A tyrosine at the end of a hydrophobic strand, the only aromatic residue in the site, was the landmark on this target, a methyltransferase type 11 domain-containing protein from a Thermoplasmata archaeon. The binder was a nanobody. All structures and outcomes here were computed by a structural model, so the effects are plausible but untested by experiment.

Target sequence: MKKKLTNVETICSDCKTGLPDNSIDMVLLYDIFHDLREPTKILEELHRALKSKGILSFSDNHLKEDEIVPQITKGGLFRLSQKGKRIYSFLKNK

Starting nanobody: QVQLVESGGGVVQTGDSLMLSCTVSGHTLSNLVVGWFRQTPRKQREFVAAILGSRGPTIYGNSVKGRFTVSRDNAKNMVYLRMNSLKPEDTAVYFCAVQKFSHLILINAEAFDYWGQGTQVTVSS

The predicted pose of the binder on its target:
Amino acid sequence: MKKKLTNVETICSDCKTGLPDNSIDMVLLYDIFHDLREPTKILEELHRALKSKGILSFSDNHLKEDEIVPQITKGGLFRLSQKGKRIYSFLKNK
Amino acid sequence: QVQLVESGGGVVQTGDSLMLSCTVSGHTLSNLVVGWFRQTPRKQREFVAAILGSRGPTIYGNSVKGRFTVSRDNAKNMVYLRMNSLKPEDTAVYFCAVQKFSHLILINAEAFDYWGQGTQVTVSS
């Protein structure tokens, strides 16, 4: 029986969502990225779980735009698709 | 325990508009992500739209963006889905569903804990 992921503390403990590869269309990650202990591992897990056209919807009030886009796009896992006022949409790269 | 009741489904023609309602009981909207999903007999449930908490943003699936609008009435603890420019491919059973609001939100049917009974929308050509 797999536990459904409902909070950041569960992800931070082992950086796993419990989801199958390429299984979700969208993930929303709001106002917590600045506090993650292993942000690169979290992005890798979200990349694994997202479908090929999946979207990472991102916001963090503690980060500036010139911090957000480089941090999410480094490593080549994601690319910026749409920039809103406070919410950034990133697409999964292969 | 959260309970959800959809209403407003029916038979309409291509190009028509229709508004669905979801009444949420047992919790205020402030702690909930309320999502709309739809299902046809041969497909898995498709995400349609969601509204995050009592003041948070609205999110839309690609197939309905620009045509559908989700909104809320916090005082009545209700969420609405206004569907414009309806097409035959929008024919489905529409469900509202909830999960708890958090900093990480997964948009897939398995992440939603409570579901309404569904309301049929049929768009004839």
């Amino acid at each position: 029986m797999k536990k459904k992921l409902t909070n950041v503390e569960t992800i931070c403990s082992d950086c796993k969502t419990g989801l199958p590869d390429n299984s979700i269309d969208m993930v929303l990650l709001y106002d917590i990225f600045h506090d993650l202990r292993e942000p690169t591992k979290i992005l890798e897990e979200l990349h694994r779980a997202l479908k090929s056209k999946g979207i990472l919807s991102f916001s963090d009030n503690h980060l500036k735009e010139d911090e957000i886009v480089p941090q999410i796009t480094k490593g080549g896992l994601f690319r910026l698709s749409q920039k809103g006022k406070r919410i950034y949409s990133f697409l999964k790269n292969k | 325990q959260v309970q959800l009741v959809e209403s407003g489904g029916g038979v309409v023609q291509t190009g028509d508009s229709l508004m669905l309602s979801c009444t949420v009981s047992g919790h205020t909207l402030s702690n909930l992500v309320v999502g709309w999903f739809r299902q046809t007999p041969r497909k898995q449930r498709e995400f349609v739209a969601a509204i995050l908490g009592s003041r948070g943003p609205t999110i839309y699936g690609n197939s309905v963006k620009g045509r559908f609008t989700v909104s809320r009435d916090n005082a009545k603890n209700m969420v609405y889905l206004r569907m414009n420019s309806l097409k035959p491919e929008d024919t489905a059973v529409y469900f509202c569903a909830v999960q708890k609001f958090s900093h990480l939100i997964l948009i897939n049917a398995e992440a939603f804990d409570y579901w309404g009974q569904g309301t049929q929308v049929t768009v004839s050509s």

Numbering runs sequentially along each chain, without an antibody scheme. At the start, the binder's CDR3 lay along the target strand leading to that tyrosine, Tyr30. Binder His103, Ile105 and Ile107 made backbone hydrogen bonds with target Tyr30, Leu28 and Met26, respectively, while CDR2 leaned on the same target side chains. Each step modified the reference, meaning the best design so far.

## Step 1: positions 102 and 107

Changing serine 102 to leucine and isoleucine 107 to valine, both in CDR3, was predicted to destabilize the complex severely. Ser102 had no steady partner, whereas Ile107 had covered target Met26 and Leu28. The variant could not be placed reliably, and neither substitution could be blamed alone.

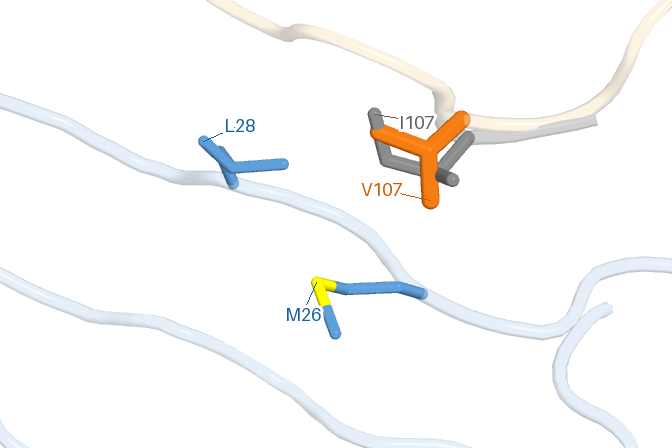
Isoleucine 107 to valine near target Met26 and Leu28, with the old side chain gray, the new one orange and target residues blue. Dashes in these pictures mark polar contacts in a single prediction; the text follows the consensus of the predictions, so the two can differ.

## Step 2: position 104

With leucine 104 to valine in CDR3, predicted affinity was lower. Leucine had reached target Ile11, Val27 and Leu29, but valine kept only Leu29. One carbon shorter, it probably left this hydrophobic pocket underfilled.

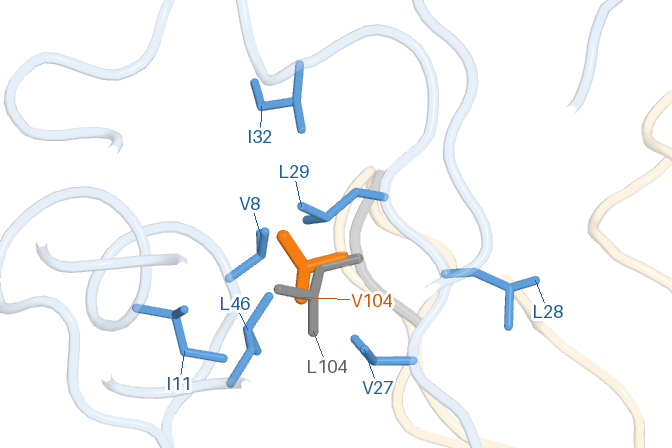
Leucine 104 to valine among target Ile11, Val27 and Leu29.

## Step 3: position 103

Histidine 103 to arginine in CDR3 left predicted affinity essentially unchanged. Histidine had rested against target Asp31 and Ile32. Arginine kept the Ile32 contact and the backbone bond to Tyr30, and added a hydrogen bond to the Asp31 backbone and a salt bridge with Asp35. The cost of ordering a flexible side chain may have offset these gains. The reference stood.

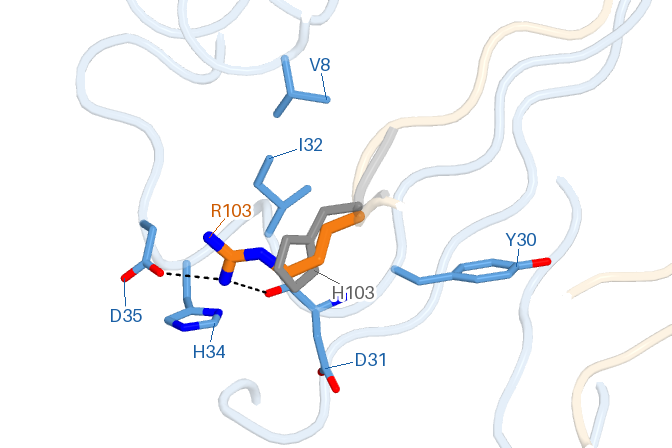
Histidine 103 to arginine beside target Tyr30, Asp31, Ile32 and Asp35.

## Step 4: positions 102 and 112

Predicted affinity fell sharply with serine 102 to threonine and phenylalanine 112 to tyrosine. Neither CDR3 residue had touched the target consistently, yet the variant found no dependable binding mode. An effect on loop shape was possible, but the contacts offered no explanation.

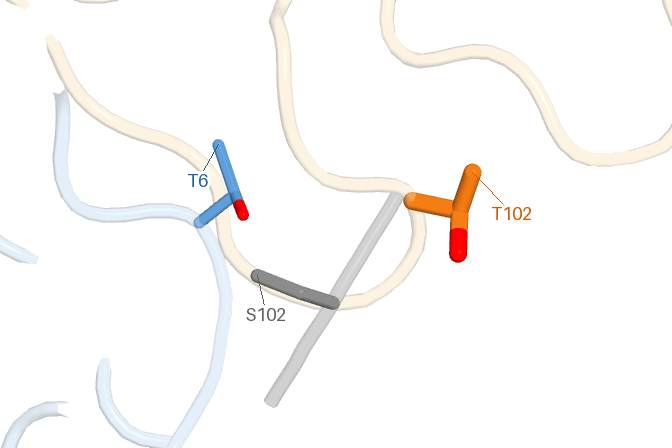
Serine 102 to threonine near target Thr6, with the variant overlaid on the earlier design's pose.

## Step 5: positions 103 and 111

Histidine 103 to arginine, now with alanine 111 to glutamine in CDR3, was predicted to stabilize the complex, and both were kept. Arg103 again reached target Asp35, though the backbone bond to Tyr30 lapsed. Gln111 grazed target Lys3, Lys4, Leu5 and Leu19, where alanine had made no steady contact. Since arginine alone had been neutral, the gain probably came from glutamine or from the combination.

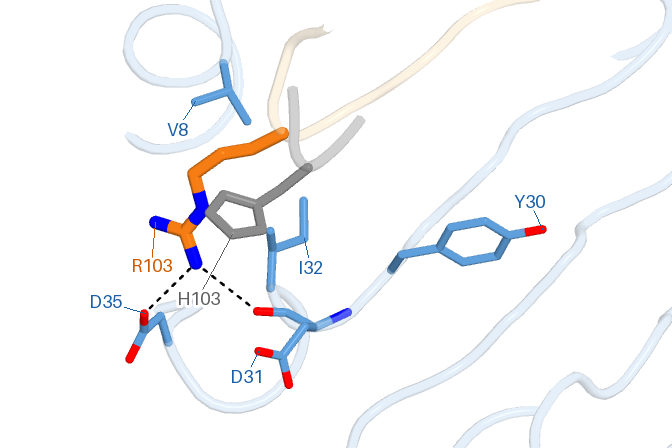
Histidine 103 to arginine near target Asp31, Ile32 and Asp35.

## Step 6: positions 99 and 110

Glutamine 99 to arginine and glutamate 110 to glycine, both in CDR3, gave higher predicted affinity and entered the reference. Position 99 had no lasting contact before or after, and position 110 traded a faint touch on target Lys3 for one on Leu5. Elsewhere, binder Phe47 met target Met26, binder Leu106 met target Thr17, and the backbone bond to Tyr30 returned. Glycine may have let the loop settle, but the substitutions were not tested separately.

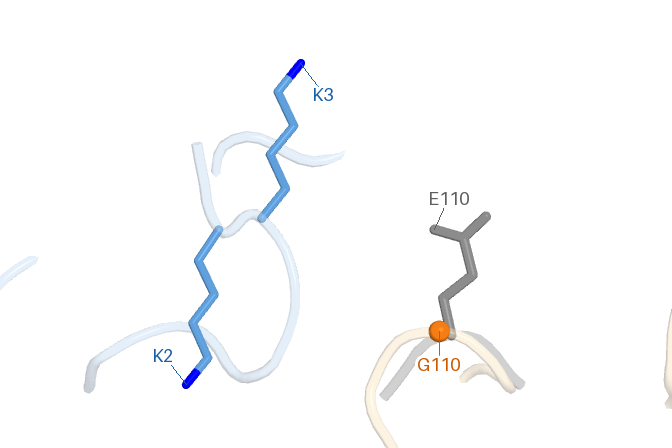
Glutamate 110 to glycine near target Lys2 and Lys3.

## Step 7: positions 111 and 113

A large drop in predicted affinity followed glutamine 111 to isoleucine and aspartate 113 to glutamate in CDR3. Gln111 had by now been donating or accepting a hydrogen bond at the backbone of target Thr6, which an isoleucine side chain cannot do. Ile111 still touched target Leu5, but Glu113 lost the contact aspartate had made there. Either loss could have mattered.

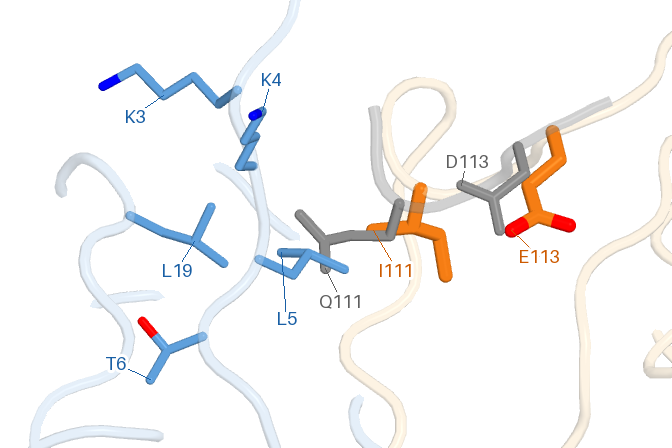
Glutamine 111 to isoleucine and aspartate 113 to glutamate near target Leu5 and Thr6.

## Step 8: position 57

Proline 57 to isoleucine in CDR2 made no appreciable difference to predicted affinity and was not kept. The contact moved from target Ile87 to Tyr30, apparently an even exchange of nonpolar surface. Binder Arg55 also drew near the like-charged target Arg86, and binder Phe47 left target Met26.

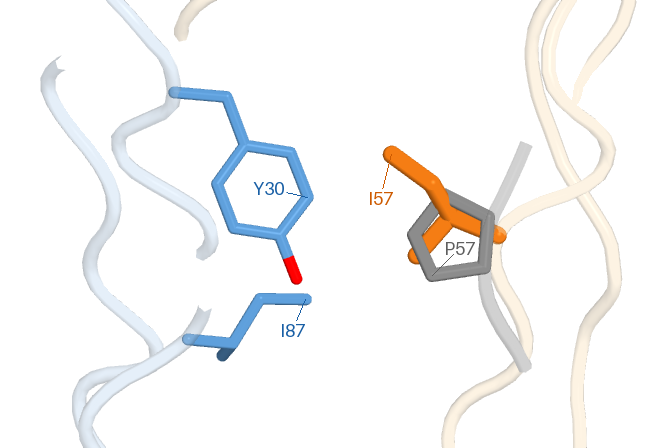
Proline 57 to isoleucine beside target Tyr30 and Ile87.

## Step 9: position 104

The substitution of leucine 104 to isoleucine was predicted to stabilize the complex and was carried forward. Isoleucine kept leucine's contacts in this reference, target Val8, Ile11 and Leu29, and added Cys12 and Ile32, although binder Arg103 lost its hydrogen bonds to target Tyr30 and Asp31. Valine shares isoleucine's branching and had fared worse, so the pocket seemed to favor this shape only at leucine's size.

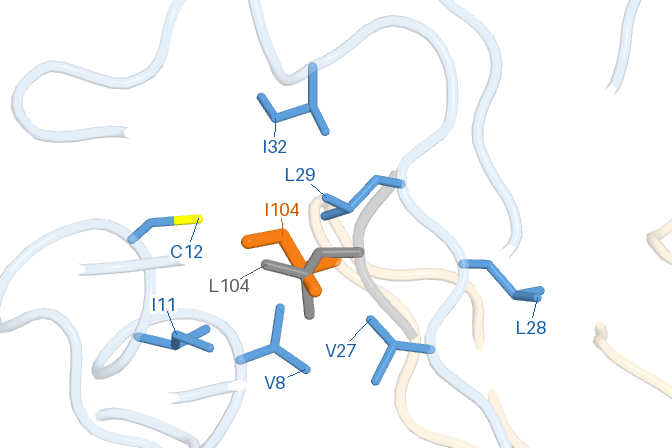
Leucine 104 to isoleucine among target Val8, Ile11, Cys12, Leu29 and Ile32.

## Step 10: position 103

Arginine 103 to methionine was predicted to destabilize the complex greatly. Arginine had lain against target Cys12 and Ile32; methionine kept Ile32 and restored the backbone bond to Tyr30, so the contacts hardly explained the size of the loss. With histidine and arginine both tolerated, a polar group may have been needed near target Asp31 and Asp35.

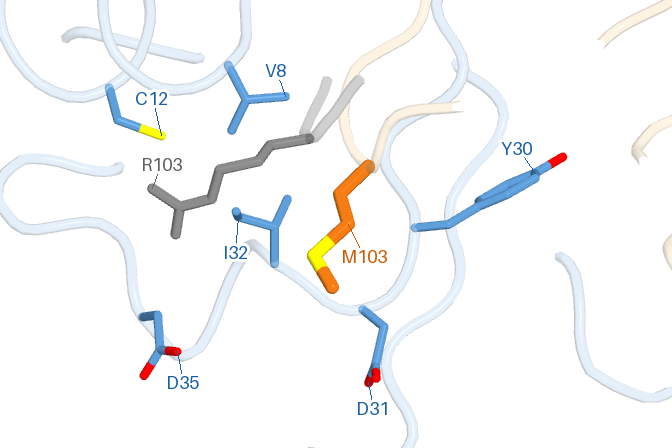
Arginine 103 to methionine near target Cys12, Asp31, Ile32 and Asp35.

## Step 11: position 102

Predicted affinity was lower for serine 102 to aspartate. Both side chains touched target Val8, while binder Ile107 lost its hold on target Leu28 in the variant. A carboxylate beside a nonpolar residue was probably costly, and size may also have mattered, since the earlier variants with larger residues here had declined too.

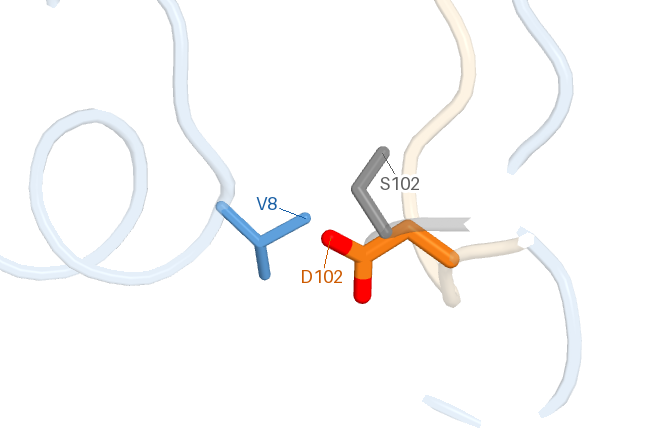
Serine 102 to aspartate beside target Val8.

## Step 12: positions 107 and 108

Together, isoleucine 107 to methionine and asparagine 108 to tyrosine in CDR3 lowered predicted affinity. Met107 still covered target Met26 and Leu28 but lost a backbone bond to Asp25, acquired in step 5. Tyr108 exchanged asparagine's hydrogen bond to the target Ser23 backbone for contact with Leu5, Leu19 and Ile24. The added surface apparently did not repay the looser strand pairing.

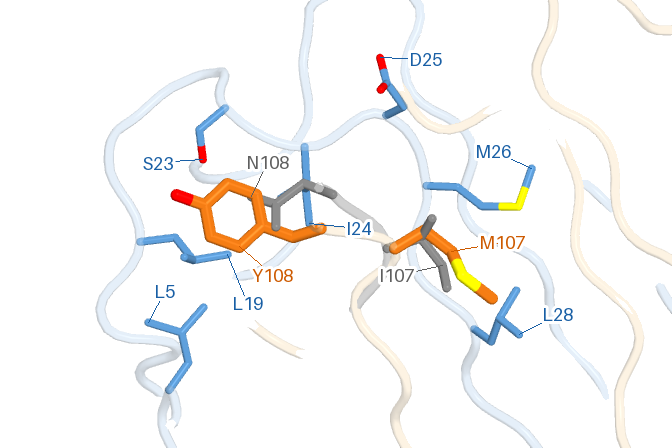
Isoleucine 107 to methionine and asparagine 108 to tyrosine along target Ser23, Ile24, Asp25 and Met26.

## Step 13: position 52

Trimming leucine 52 to alanine in CDR2 made predicted affinity much lower. Leucine had bridged target Leu28 and Tyr30, and a methyl group reached neither. Binder Phe101 gained contact with that tyrosine, but evidently could not replace the lost hydrophobic cover.

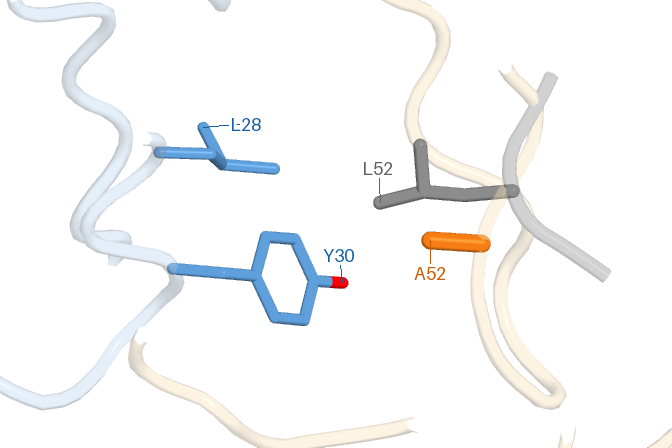
Leucine 52 to alanine facing target Leu28 and Tyr30.

## Step 14: positions 59 and 106

Isoleucine 59 to tyrosine in CDR2, with leucine 106 to serine in CDR3, was predicted to destabilize the complex badly. Ile59 had sat on target Met26 and Leu28, and Leu106 against Thr17, Ile24 and Val27. No trustworthy arrangement emerged. Crowding at 59 or a polar gap at 106 could each have been responsible.

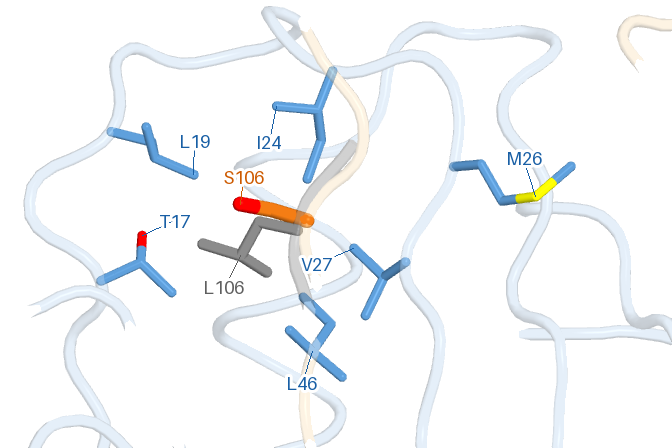
Leucine 106 to serine near target Thr17, Ile24 and Val27.

## Step 15: positions 59 and 105

Predicted affinity was far lower with isoleucine 59 to methionine and isoleucine 105 to tyrosine. Both isoleucines had pressed on target Leu28, one from CDR2 and one from CDR3, and the variant's position was too uncertain to read contacts. Losing β-branched residues, which suit extended strands, may have hurt, as may the ring's bulk.

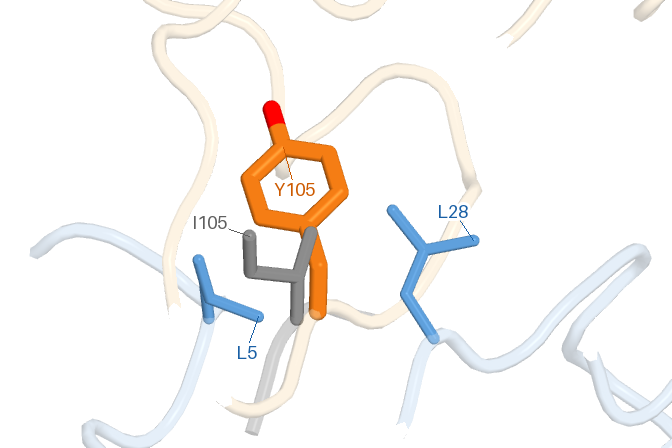
Isoleucine 105 to tyrosine near target Leu5 and Leu28.

## Step 16: position 107

On its own, isoleucine 107 to tyrosine was predicted to destabilize the complex strongly. Tyrosine held on to target Met26 but lost Leu28 and the backbone bond to Asp25. CDR2 also shifted toward target Arg86, and binder Leu52 left target Tyr30, suggesting that the ring fitted poorly and displaced its neighbors.

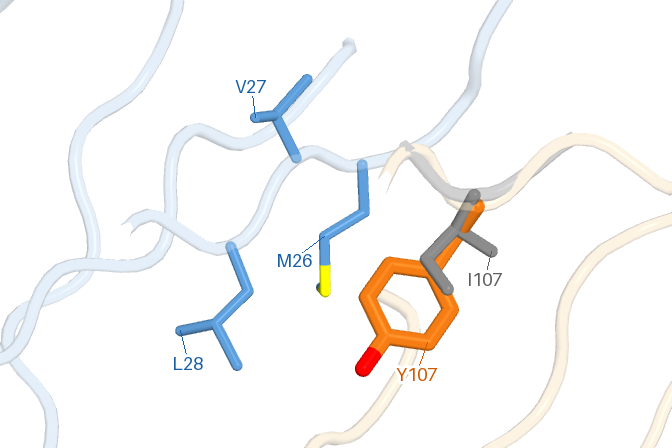
Isoleucine 107 to tyrosine over target Met26, Val27 and Leu28.

## Step 17: position 108

Asparagine 108 to serine raised predicted affinity and became part of the reference. Serine gave up the hydrogen bond to the target Ser23 backbone and nestled against Ile24. A small polar residue may have fitted better here, but the contacts did not clearly explain the gain, as binder Ile104 and Leu106 lost touch with target Ile11 and Thr17, respectively.

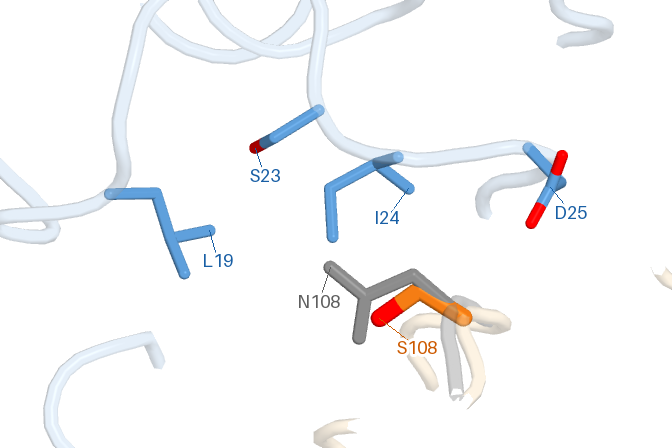
Asparagine 108 to serine beside target Ser23, Ile24 and Asp25.

## Step 18: positions 99 and 107

Arginine 99 to tryptophan and isoleucine 107 to tryptophan cut predicted affinity steeply. Arg99 had come close to the like-charged target Lys4, and Ile107 had paired with Asp25 and Met26, but the variant had no credible placement. Given the tyrosine result, bulk at 107 was the likelier cause, though it was not isolated.

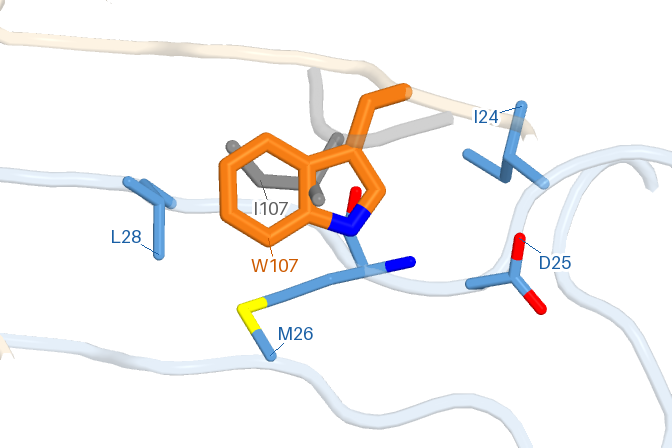
Isoleucine 107 to tryptophan near target Asp25, Met26 and Leu28.

## Step 19: positions 57 and 108

The pairing of proline 57 to valine with serine 108 to alanine was predicted to destabilize the complex. Val57 kept target Tyr30 but lost Ile87, and Ala108 merely brushed Ser23, Ile24 and Asp25, where serine had sat firmly on Ile24. Isoleucine at 57 had been neutral, which hinted at the missing hydroxyl without proving it.

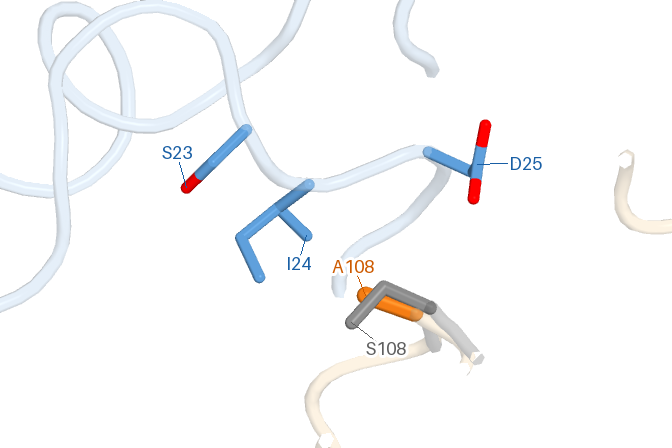
Serine 108 to alanine near target Ser23, Ile24 and Asp25.

## What the target wanted

The best design came from step 17 and carried Arg99, Arg103, Ile104, Ser108, Gly110 and Gln111. Its predicted affinity was far higher than that of the start, and its interface was modelled with confidence.

Final nanobody: QVQLVESGGGVVQTGDSLMLSCTVSGHTLSNLVVGWFRQTPRKQREFVAAILGSRGPTIYGNSVKGRFTVSRDNAKNMVYLRMNSLKPEDTAVYFCAVRKFSRIILISAGQFDYWGQGTQVTVSS

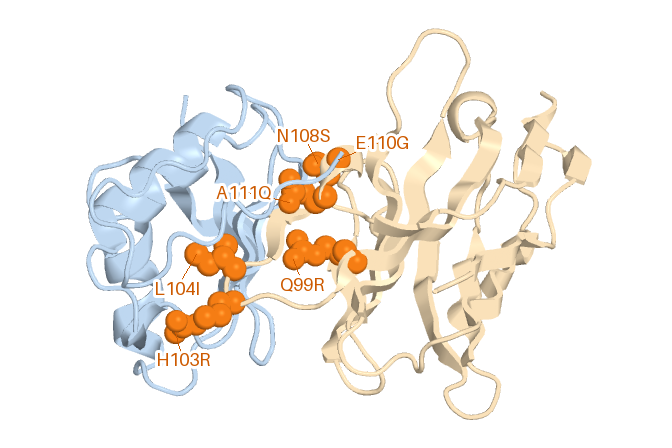
The final complex, with the target pale blue, the binder pale orange and side chains that differ from the start shown as orange spheres.

The predictions favored a CDR3 paired backbone to backbone with the target strand from Asp25 to Leu28, with aliphatic side chains on both faces. On one face, binder Ile105 and Ile107 joined Leu52 and Ile59 of CDR2 to cover target Met26, Leu28 and Tyr30. On the other, binder Ile104 met target Val8 and Leu29, and binder Leu106 met target Val27. The clearest preferences were for leucine at 52 and isoleucine at 104 and 107; positions 59, 105 and 106 were changed only in pairs.

Around this core, the model favored serine at binder positions 102 and 108, arginine or histidine at 103, and probably glutamine at 111, while 57 accepted proline or isoleucine. It disfavored shortening 52 or 104, an aromatic ring at 107, aspartate at 102 and methionine at 103.